# Design review: a nanobody against a Pedobacter response regulator

The target is a response regulator transcription factor from Pedobacter.

Target sequence: MNKTIFLLEDDPDISDILAYVLDNSGYRVKATARVSDFCSDIEEQSPDLIILDIMLPDGNGIDVCSKIKHEKKWKNIPVIMMSAAYSAKDNICDQCGADGFISKPFDINQLLKRVEALAS

Starting nanobody, numbered sequentially along the chain: EVQLVESGGGLVQAGGSLRLSCVASGIIDDNHLMAWYRQPPGNERDWVATIFGTITLYADSVKGRFTVSRDNAKNTLYLQMNSLEPEDTATYYCWDYDRDIWGQGTLVTVSS

In silico complex, binder last:
Amino acid sequence: MNKTIFLLEDDPDISDILAYVLDNSGYRVKATARVSDFCSDIEEQSPDLIILDIMLPDGNGIDVCSKIKHEKKWKNIPVIMMSAAYSAKDNICDQCGADGFISKPFDINQLLKRVEALAS
Amino acid sequence: EVQLVESGGGLVQAGGSLRLSCVASGIIDDNHLMAWYRQPPGNERDWVATIFGTITLYADSVKGRFTVSRDNAKNTLYLQMNSLEPEDTATYYCWDYDRDIWGQGTLVTVSS
């Protein structure tokens, strides 16, 4: 019944706010700060939605999204990309197959609307 | 029933400063996520800043000029606005995420 969101975000402040608001919205949130930890978690359990930061300490979220979208077991999981350096005009979703994009720092109302639309 | 009342708006010249207040009739503390939004004339409501515990986030357009803070003893949320620009002209609203309530707004007008 509780949908699970995997969050890959290395900024602890952003991660804490996202986990708080998503948990209050009824989601189970599993947060990691590194690509390596995220990859280990998704091998154990497939989430219902993924939120990825583009700039990560041990990788690039665009590459992570592309890998997810090319794997049969994960390609149908919705992916929202987040970045301080990019905007919707950069067509990031077309580059990696992501289902949505949010500029950081973000409006919580807009984020919650995007998550609800994709996870439903 | 908790209510939020904003105050401190007014007319100010570009480069000036204002401090907005949002007084809650109930407890707002570090466990409450609070935010400031603004609605420029003829436009939609835009996010300005968020505070949750010690975490503060700012829209790019105000980062470095605005500071959100909270006085838990007074159940009051503040927005310190420095280096004001005409583009900051808007009605400013505070939002209590946890209760999903908004204040009535306070008008800020920045003239050149």

All structures and outcomes here are computed predictions, plausible but not checked by measurement.

Variant 1. T50I changes a binder CDR2 threonine that only grazes target I108. Computed against the starting design, which is the current lead, the change is negative for binding, and it is dropped. Isoleucine does settle against I108, and binder D60 meets target P105. However, binder F52 loses target I17, and binder D46 comes near the like-charged target D107. The extra bulk may shift the binder at a cost that outweighs the local gain.

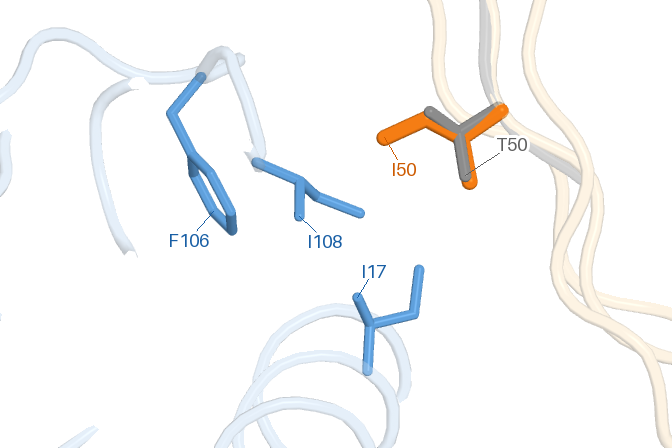
T50I beside target I17, F106 and I108, with the old side chain in gray, the new one in orange and target residues in blue. Each close-up shows one of several predicted models, with close polar atoms joined by dashes; the text follows the consensus of the predictions, so the two can differ.

Variant 2. The binder is altered by W95Q in CDR3, where tryptophan rests against target I108 and N109. Its predicted grip loosens, and W95 stays. Glutamine hydrogen-bonds to N109, and binder Y97 reaches target L112, but the tryptophan's packing is gone. A polar bond is probably poor compensation for a broad ring covering the hydrophobic I108.

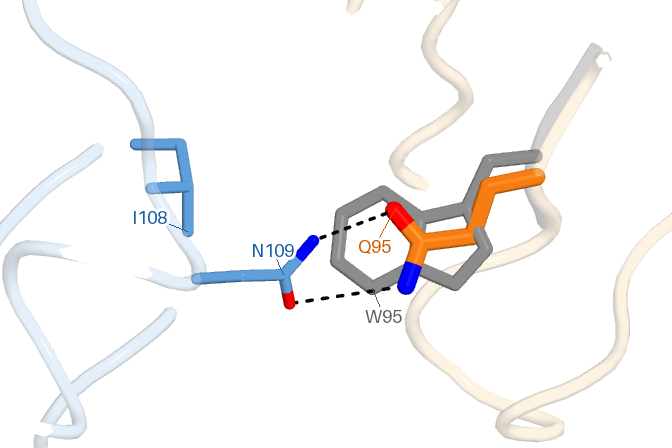
W95Q with target I108 and N109.

Variant 3. The changes are F52P and Y97F. In the binder's CDR2, F52 lies against target I17 and Y20. In CDR3, Y97 touches target Y20, V21 and N24 and hydrogen-bonds to the V21 backbone. The modelled hold becomes far looser, and neither change is kept. No reliable bound arrangement emerges, so new contacts cannot be read. Proline removes a ring and constrains the backbone, which makes it the likelier cause, though the pair does not prove that.

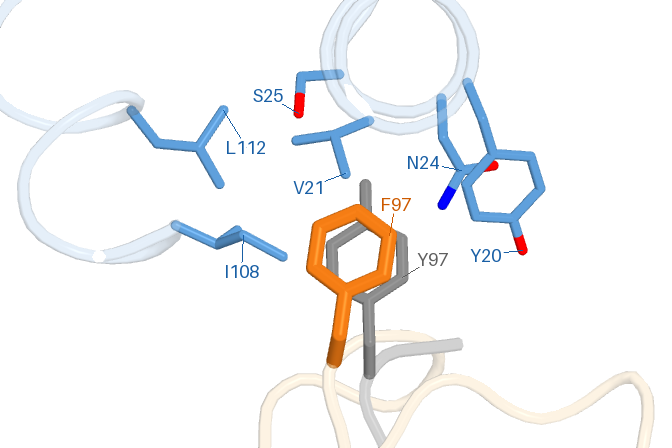
Y97F among target Y20, V21, N24, S25, I108 and L112.

Variant 4. F52I replaces the binder ring that meets target I17 and Y20, and Y58L replaces a CDR2 residue at the fringe of target P105. With both in place, the binder is predicted to bind much worse, and the current lead stands. Each new residue keeps its predecessor's partners, while binder D98 stops packing against Y20. The contacts hardly explain so large a drop. A branched side chain may fill the space at 52 less well than a flat ring, but Y58L could contribute.

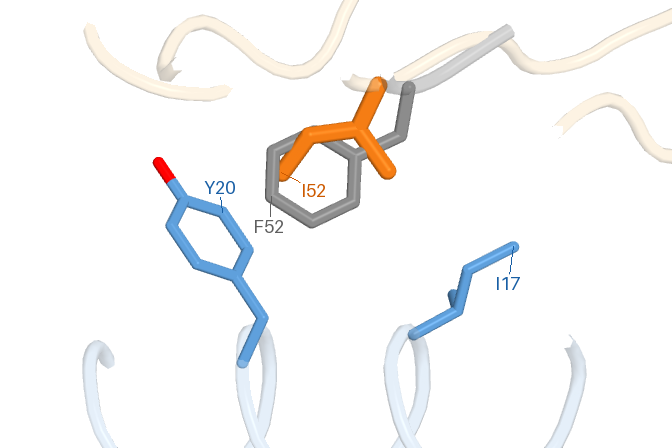
F52I with target I17 and Y20.

Variant 5. L57M changes a CDR2 leucine that touches target I17, while Y97F removes the hydroxyl from the binder ring beside target Y20, V21 and N24. With these changes, the binder is expected to bind more tightly, and it becomes the current lead. Methionine keeps I17 and extends to target P105 and F106. Phenylalanine gives up the bond to the V21 backbone, keeps the packing and adds target L112. Wider nonpolar coverage probably helps, although this variant cannot divide the credit.

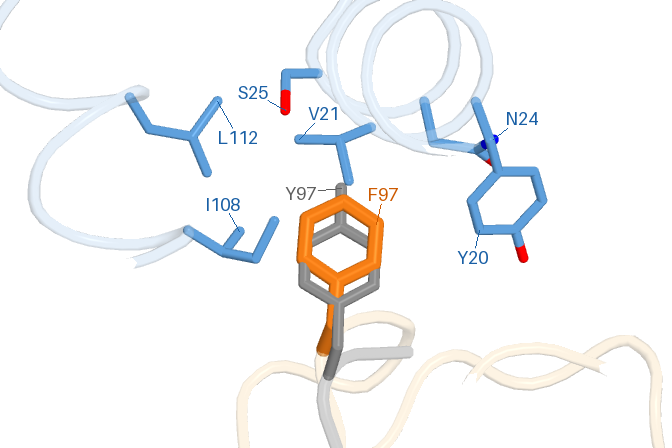
Y97F with target Y20, V21, N24, S25, I108 and L112.

Variant 6. D98E lengthens a binder CDR3 acid that hydrogen-bonds to target Y20 and lies against it. Taken on its own, the change appears neutral for predicted binding, so D98 remains. Glutamate makes the same contacts, suggesting room for an extra methylene but no reward for it.

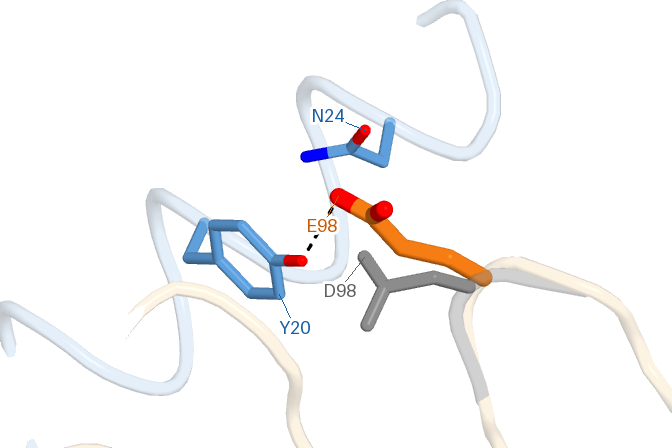
D98E beside target Y20 and N24.

Variant 7. F97M replaces the binder ring spanning target Y20, V21, N24 and L112, and D98Y replaces the acid bonded to Y20. Computed against the current lead, the pair is negative for binding and is set aside. Methionine misses L112, tyrosine only brushes Y20 and N24, and binder framework residue Y37 loses its hydrogen bond to target N109. Thinner packing and the missing bonds could each be responsible.

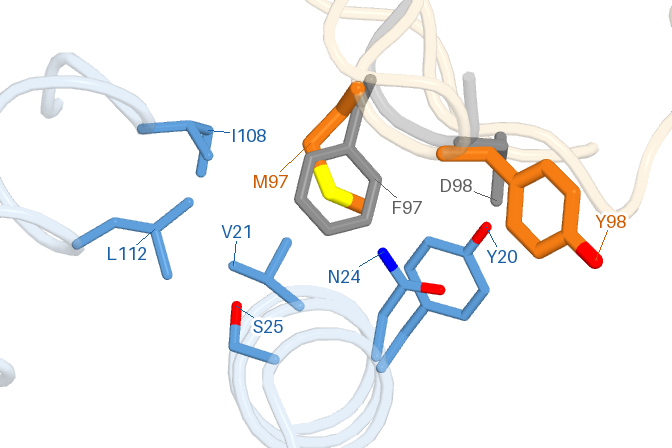
F97M and D98Y with target Y20, V21, N24, S25, I108 and L112.

Variant 8. The binder is altered by D29T in CDR1 and by T54H and T56K in CDR2, all at positions without a lasting target contact. Its predicted grip tightens, and all three enter the current lead. H54 hydrogen-bonds to target D13, while T29 and K56 stay out of contact. That bond is the most visible explanation. Removing an acid and adding a lysine may also suit the acidic target surface, and none of the changes is isolated.

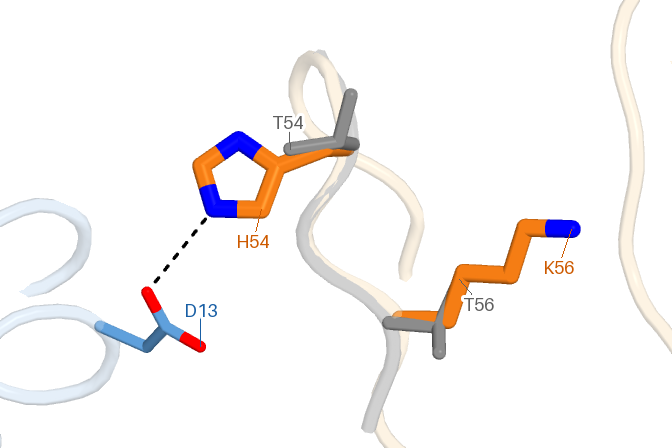
T54H and T56K with target D13.

Variant 9. The change is M57L, restoring leucine where the binder's methionine now touches target I17 and F106. The modelled hold is looser, so methionine stays. Leucine retains only I17, which suggests that the longer, unbranched chain is needed to reach F106. This reversal also supports a real contribution from L57M in variant 5.

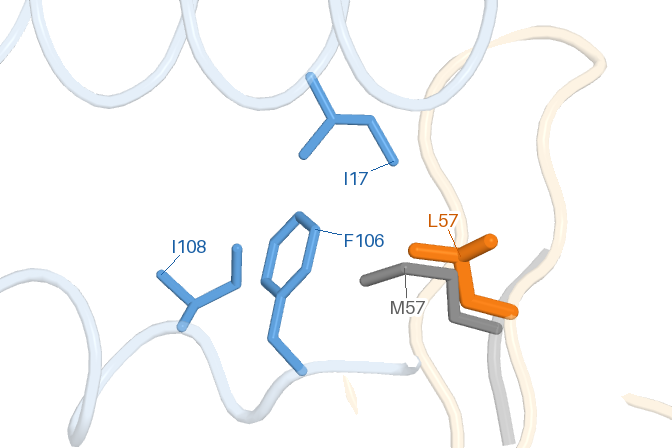
M57L near target I17, F106 and I108.

Variant 10. Y58N changes the binder residue skimming target P105, and F97L changes the ring lying against target Y20, V21 and N24. With both in place, the model suggests worse binding, and neither is adopted. Asparagine remains marginal to P105, while leucine keeps V21 and N24 but loses Y20. Losing contact between the two aromatic rings is a plausible cause, though Y58N may share the blame.

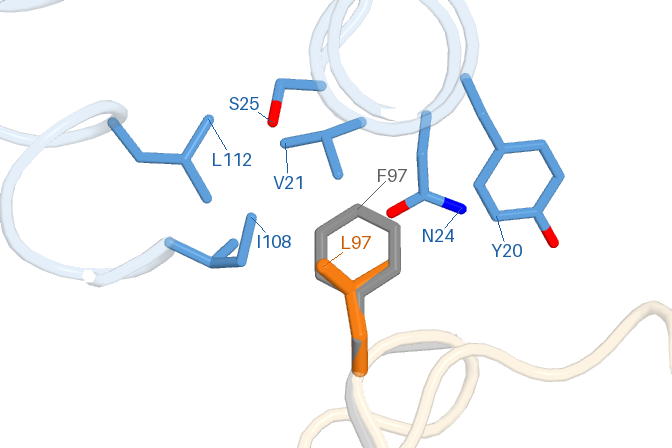
F97L among target Y20, V21, N24, S25, I108 and L112.

Variant 11. D98S shortens and neutralizes the binder side chain that bonds to and rests on target Y20. With D98S, the binder is expected to bind less tightly, and aspartate is retained. Serine keeps a hydrogen bond to Y20 but no longer packs there. Its short hydroxyl side chain may make a less favorable bond, although the contacts alone do not establish why it falls behind.

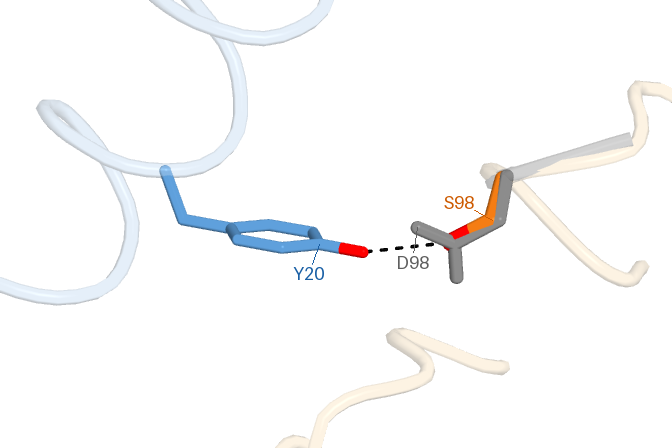
D98S with target Y20.

Variant 12. F52V puts a small branched residue in place of the binder ring against target I17 and Y20. Taken on its own, it appears in the model to disfavor binding strongly, and it is discarded. Valine reaches only I17, and binder D98 also loses its packing against Y20. This isolates position 52 and suggests that its ring both covers Y20 and helps seat the neighboring loop.

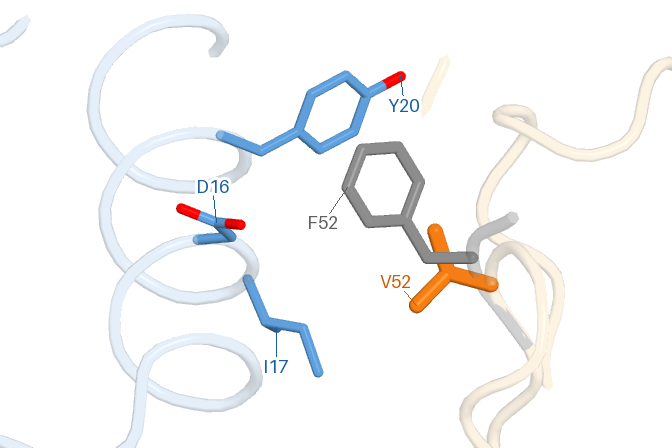
F52V beside target D16, I17 and Y20.

Variant 13. G53R adds a long, positive side chain at a binder CDR2 position that has no stable contact with the target. Computed against the current lead, the change is positive for binding and is carried forward. Arginine makes no stable contact either, so direct interactions do not explain the gain. Longer-range attraction to target acids such as D13 and D16 is possible, as is a less flexible loop.

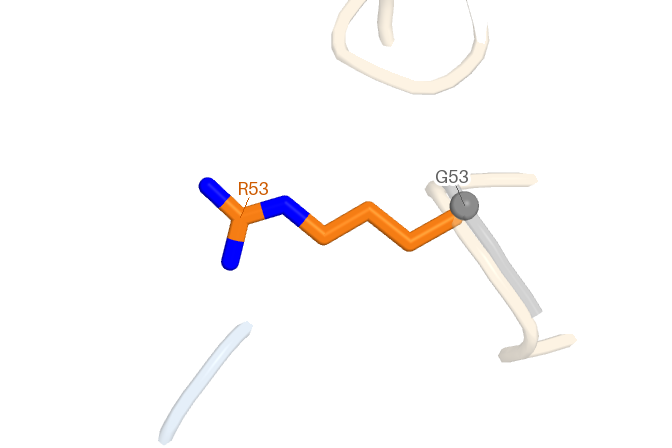
G53R, with no target residue close enough to be drawn.

Variant 14. The binder is altered by N31T, at a CDR1 position with a backbone hydrogen bond to target Y20, and by F52W, at the ring meeting target I17 and Y20. Its predicted grip is about as it was, and the current lead stands. The backbone bond survives, as suits an interaction that does not use the side chain. Tryptophan keeps both partners and adds target D16. Binder L33 gains I17 and binder Y37 packs against target N109, but binder M57 loses I17. The larger ring seems to redistribute contacts without a net benefit.

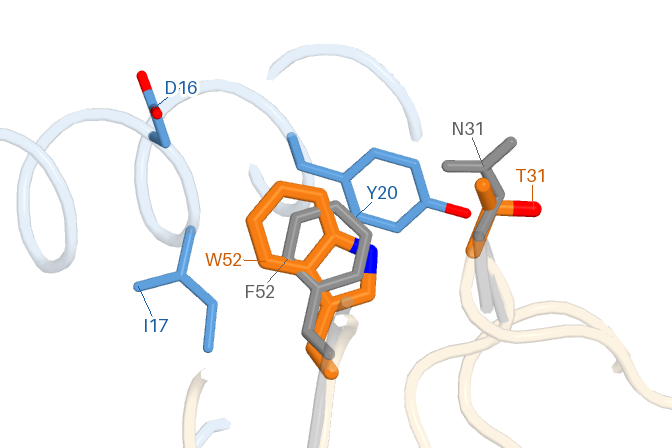
F52W and N31T with target D16, I17 and Y20.

Variant 15. The changes are I55Y, at a binder CDR2 residue touching target D13 and I17, and F97L, at the ring touching target Y20, V21, N24 and L112. The modelled hold is looser, and both are dropped. Tyrosine keeps D13 and I17, and binder Y37 gains packing and a backbone bond with target N109. However, L97 misses L112 and binder M57 loses I17. Leucine keeps Y20 this time, so its recurring weakness may be smaller coverage overall. Crowding by Y55 could also matter.

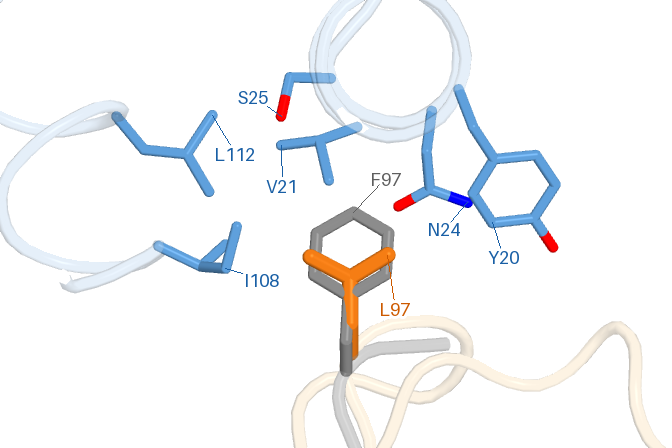
F97L near target Y20, V21, N24, S25, I108 and L112.

Variant 16. D98N turns the binder acid that bonds to and lies against target Y20 into an amide. With it in place, the binder is predicted to bind about the same, and D98 stays. Asparagine keeps the hydrogen bond without the packing, just as serine does. Neither that packing nor the negative charge therefore seems essential, and the contacts leave the difference from serine unexplained.

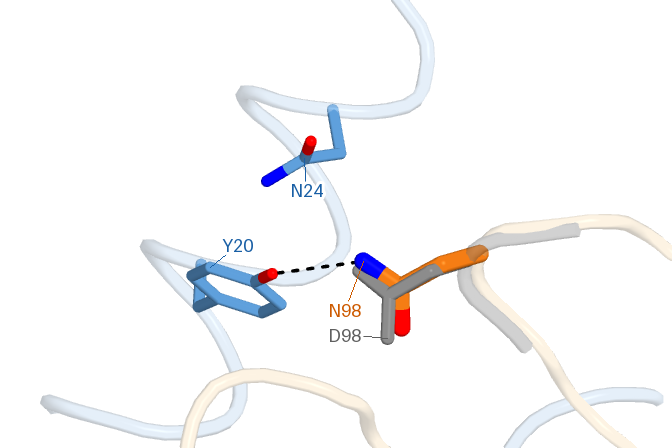
D98N with target Y20 and N24.

Variant 17. T50M, I55Q and W95Q change three binder residues: T50 at the edge of target I108, I55 against target D13 and I17, and W95 against target I108 and N109. With these changes, the binder is expected to bind less tightly, and none is kept. M50 reaches I17 and I108, Q55 keeps its partners, and Q95 bonds to N109 in place of the ring's packing. Binder F97 gains I108 but loses target Y20, and binder M57 loses I17. Variant 2 makes W95Q a likely contributor, though the other changes are not cleared.

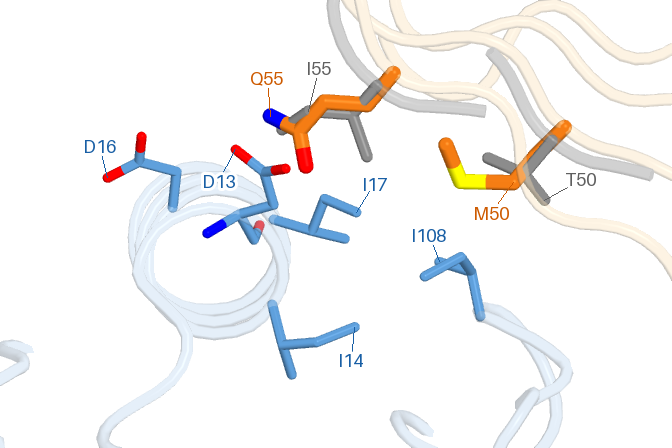
I55Q and T50M with target D13, I14, D16, I17 and I108.

Variant 18. F52W enlarges the binder ring against target I17 and Y20, while D98K reverses the charge of the residue bonded to Y20. Taken together, they appear neutral for predicted binding, and the current lead is unchanged. Tryptophan again adds target D16, with the same shifts at binder L33, Y37 and M57 as in variant 14. Lysine loses the hydrogen bond and only grazes Y20 and target N24. That bond seems dispensable here, although the larger ring or the positive charge may be compensating.

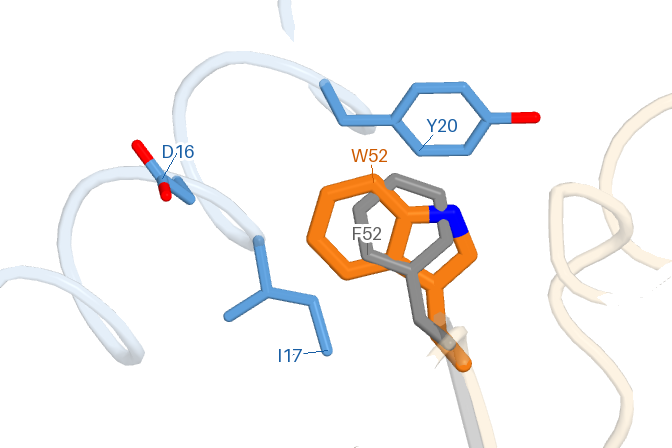
F52W near target D16, I17 and Y20.

The best design overall is variant 13, carrying D29T, G53R, T54H, T56K, L57M and Y97F. It is predicted to bind far better than the starting nanobody, and its interface is modelled with confidence.

Final sequence: EVQLVESGGGLVQAGGSLRLSCVASGIITDNHLMAWYRQPPGNERDWVATIFRHIKMYADSVKGRFTVSRDNAKNTLYLQMNSLEPEDTATYYCWDFDRDIWGQGTLVTVSS

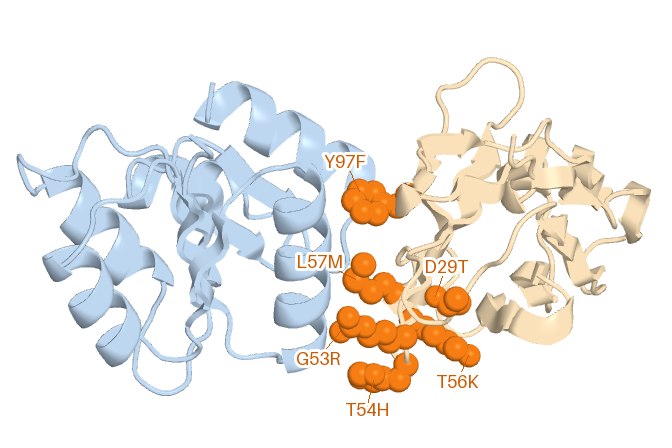
The final complex, with the target in pale blue, the binder in pale orange and the side chains that differ from the start as orange spheres.

The predictions favor broad hydrophobic coverage of the target's helical face around I17, Y20, V21, I108 and L112. Binder position 52 needs a large aromatic against I17 and Y20, with tryptophan offering no evident advantage over phenylalanine. The favored design has phenylalanine at 97 spanning Y20 to L112, tryptophan at 95 covering I108 and N109, and isoleucine at 55 against D13 and I17. Methionine at 57 links I17 to the target's P105 and F106 loop. Binder L33 touches Y20 and I108, and framework W47 and Y37 hold the stretch from P105 to N109, though these three are never varied.

Among the polar positions, the predictions favor aspartate, glutamate or asparagine at binder 98 beside target Y20, while position 31 bonds to Y20 through its backbone. Histidine at 54 facing target D13, arginine at 53 and lysine at 56 all belong to the favored CDR2, but only the arginine is shown to help by itself. The modelled results argue against small or branched residues at 52, glutamine at 95, leucine at 57, serine at 98 and isoleucine at 50. Proline at 52 and nonaromatic residues at 97 also look unfavorable, although they appear only alongside other changes.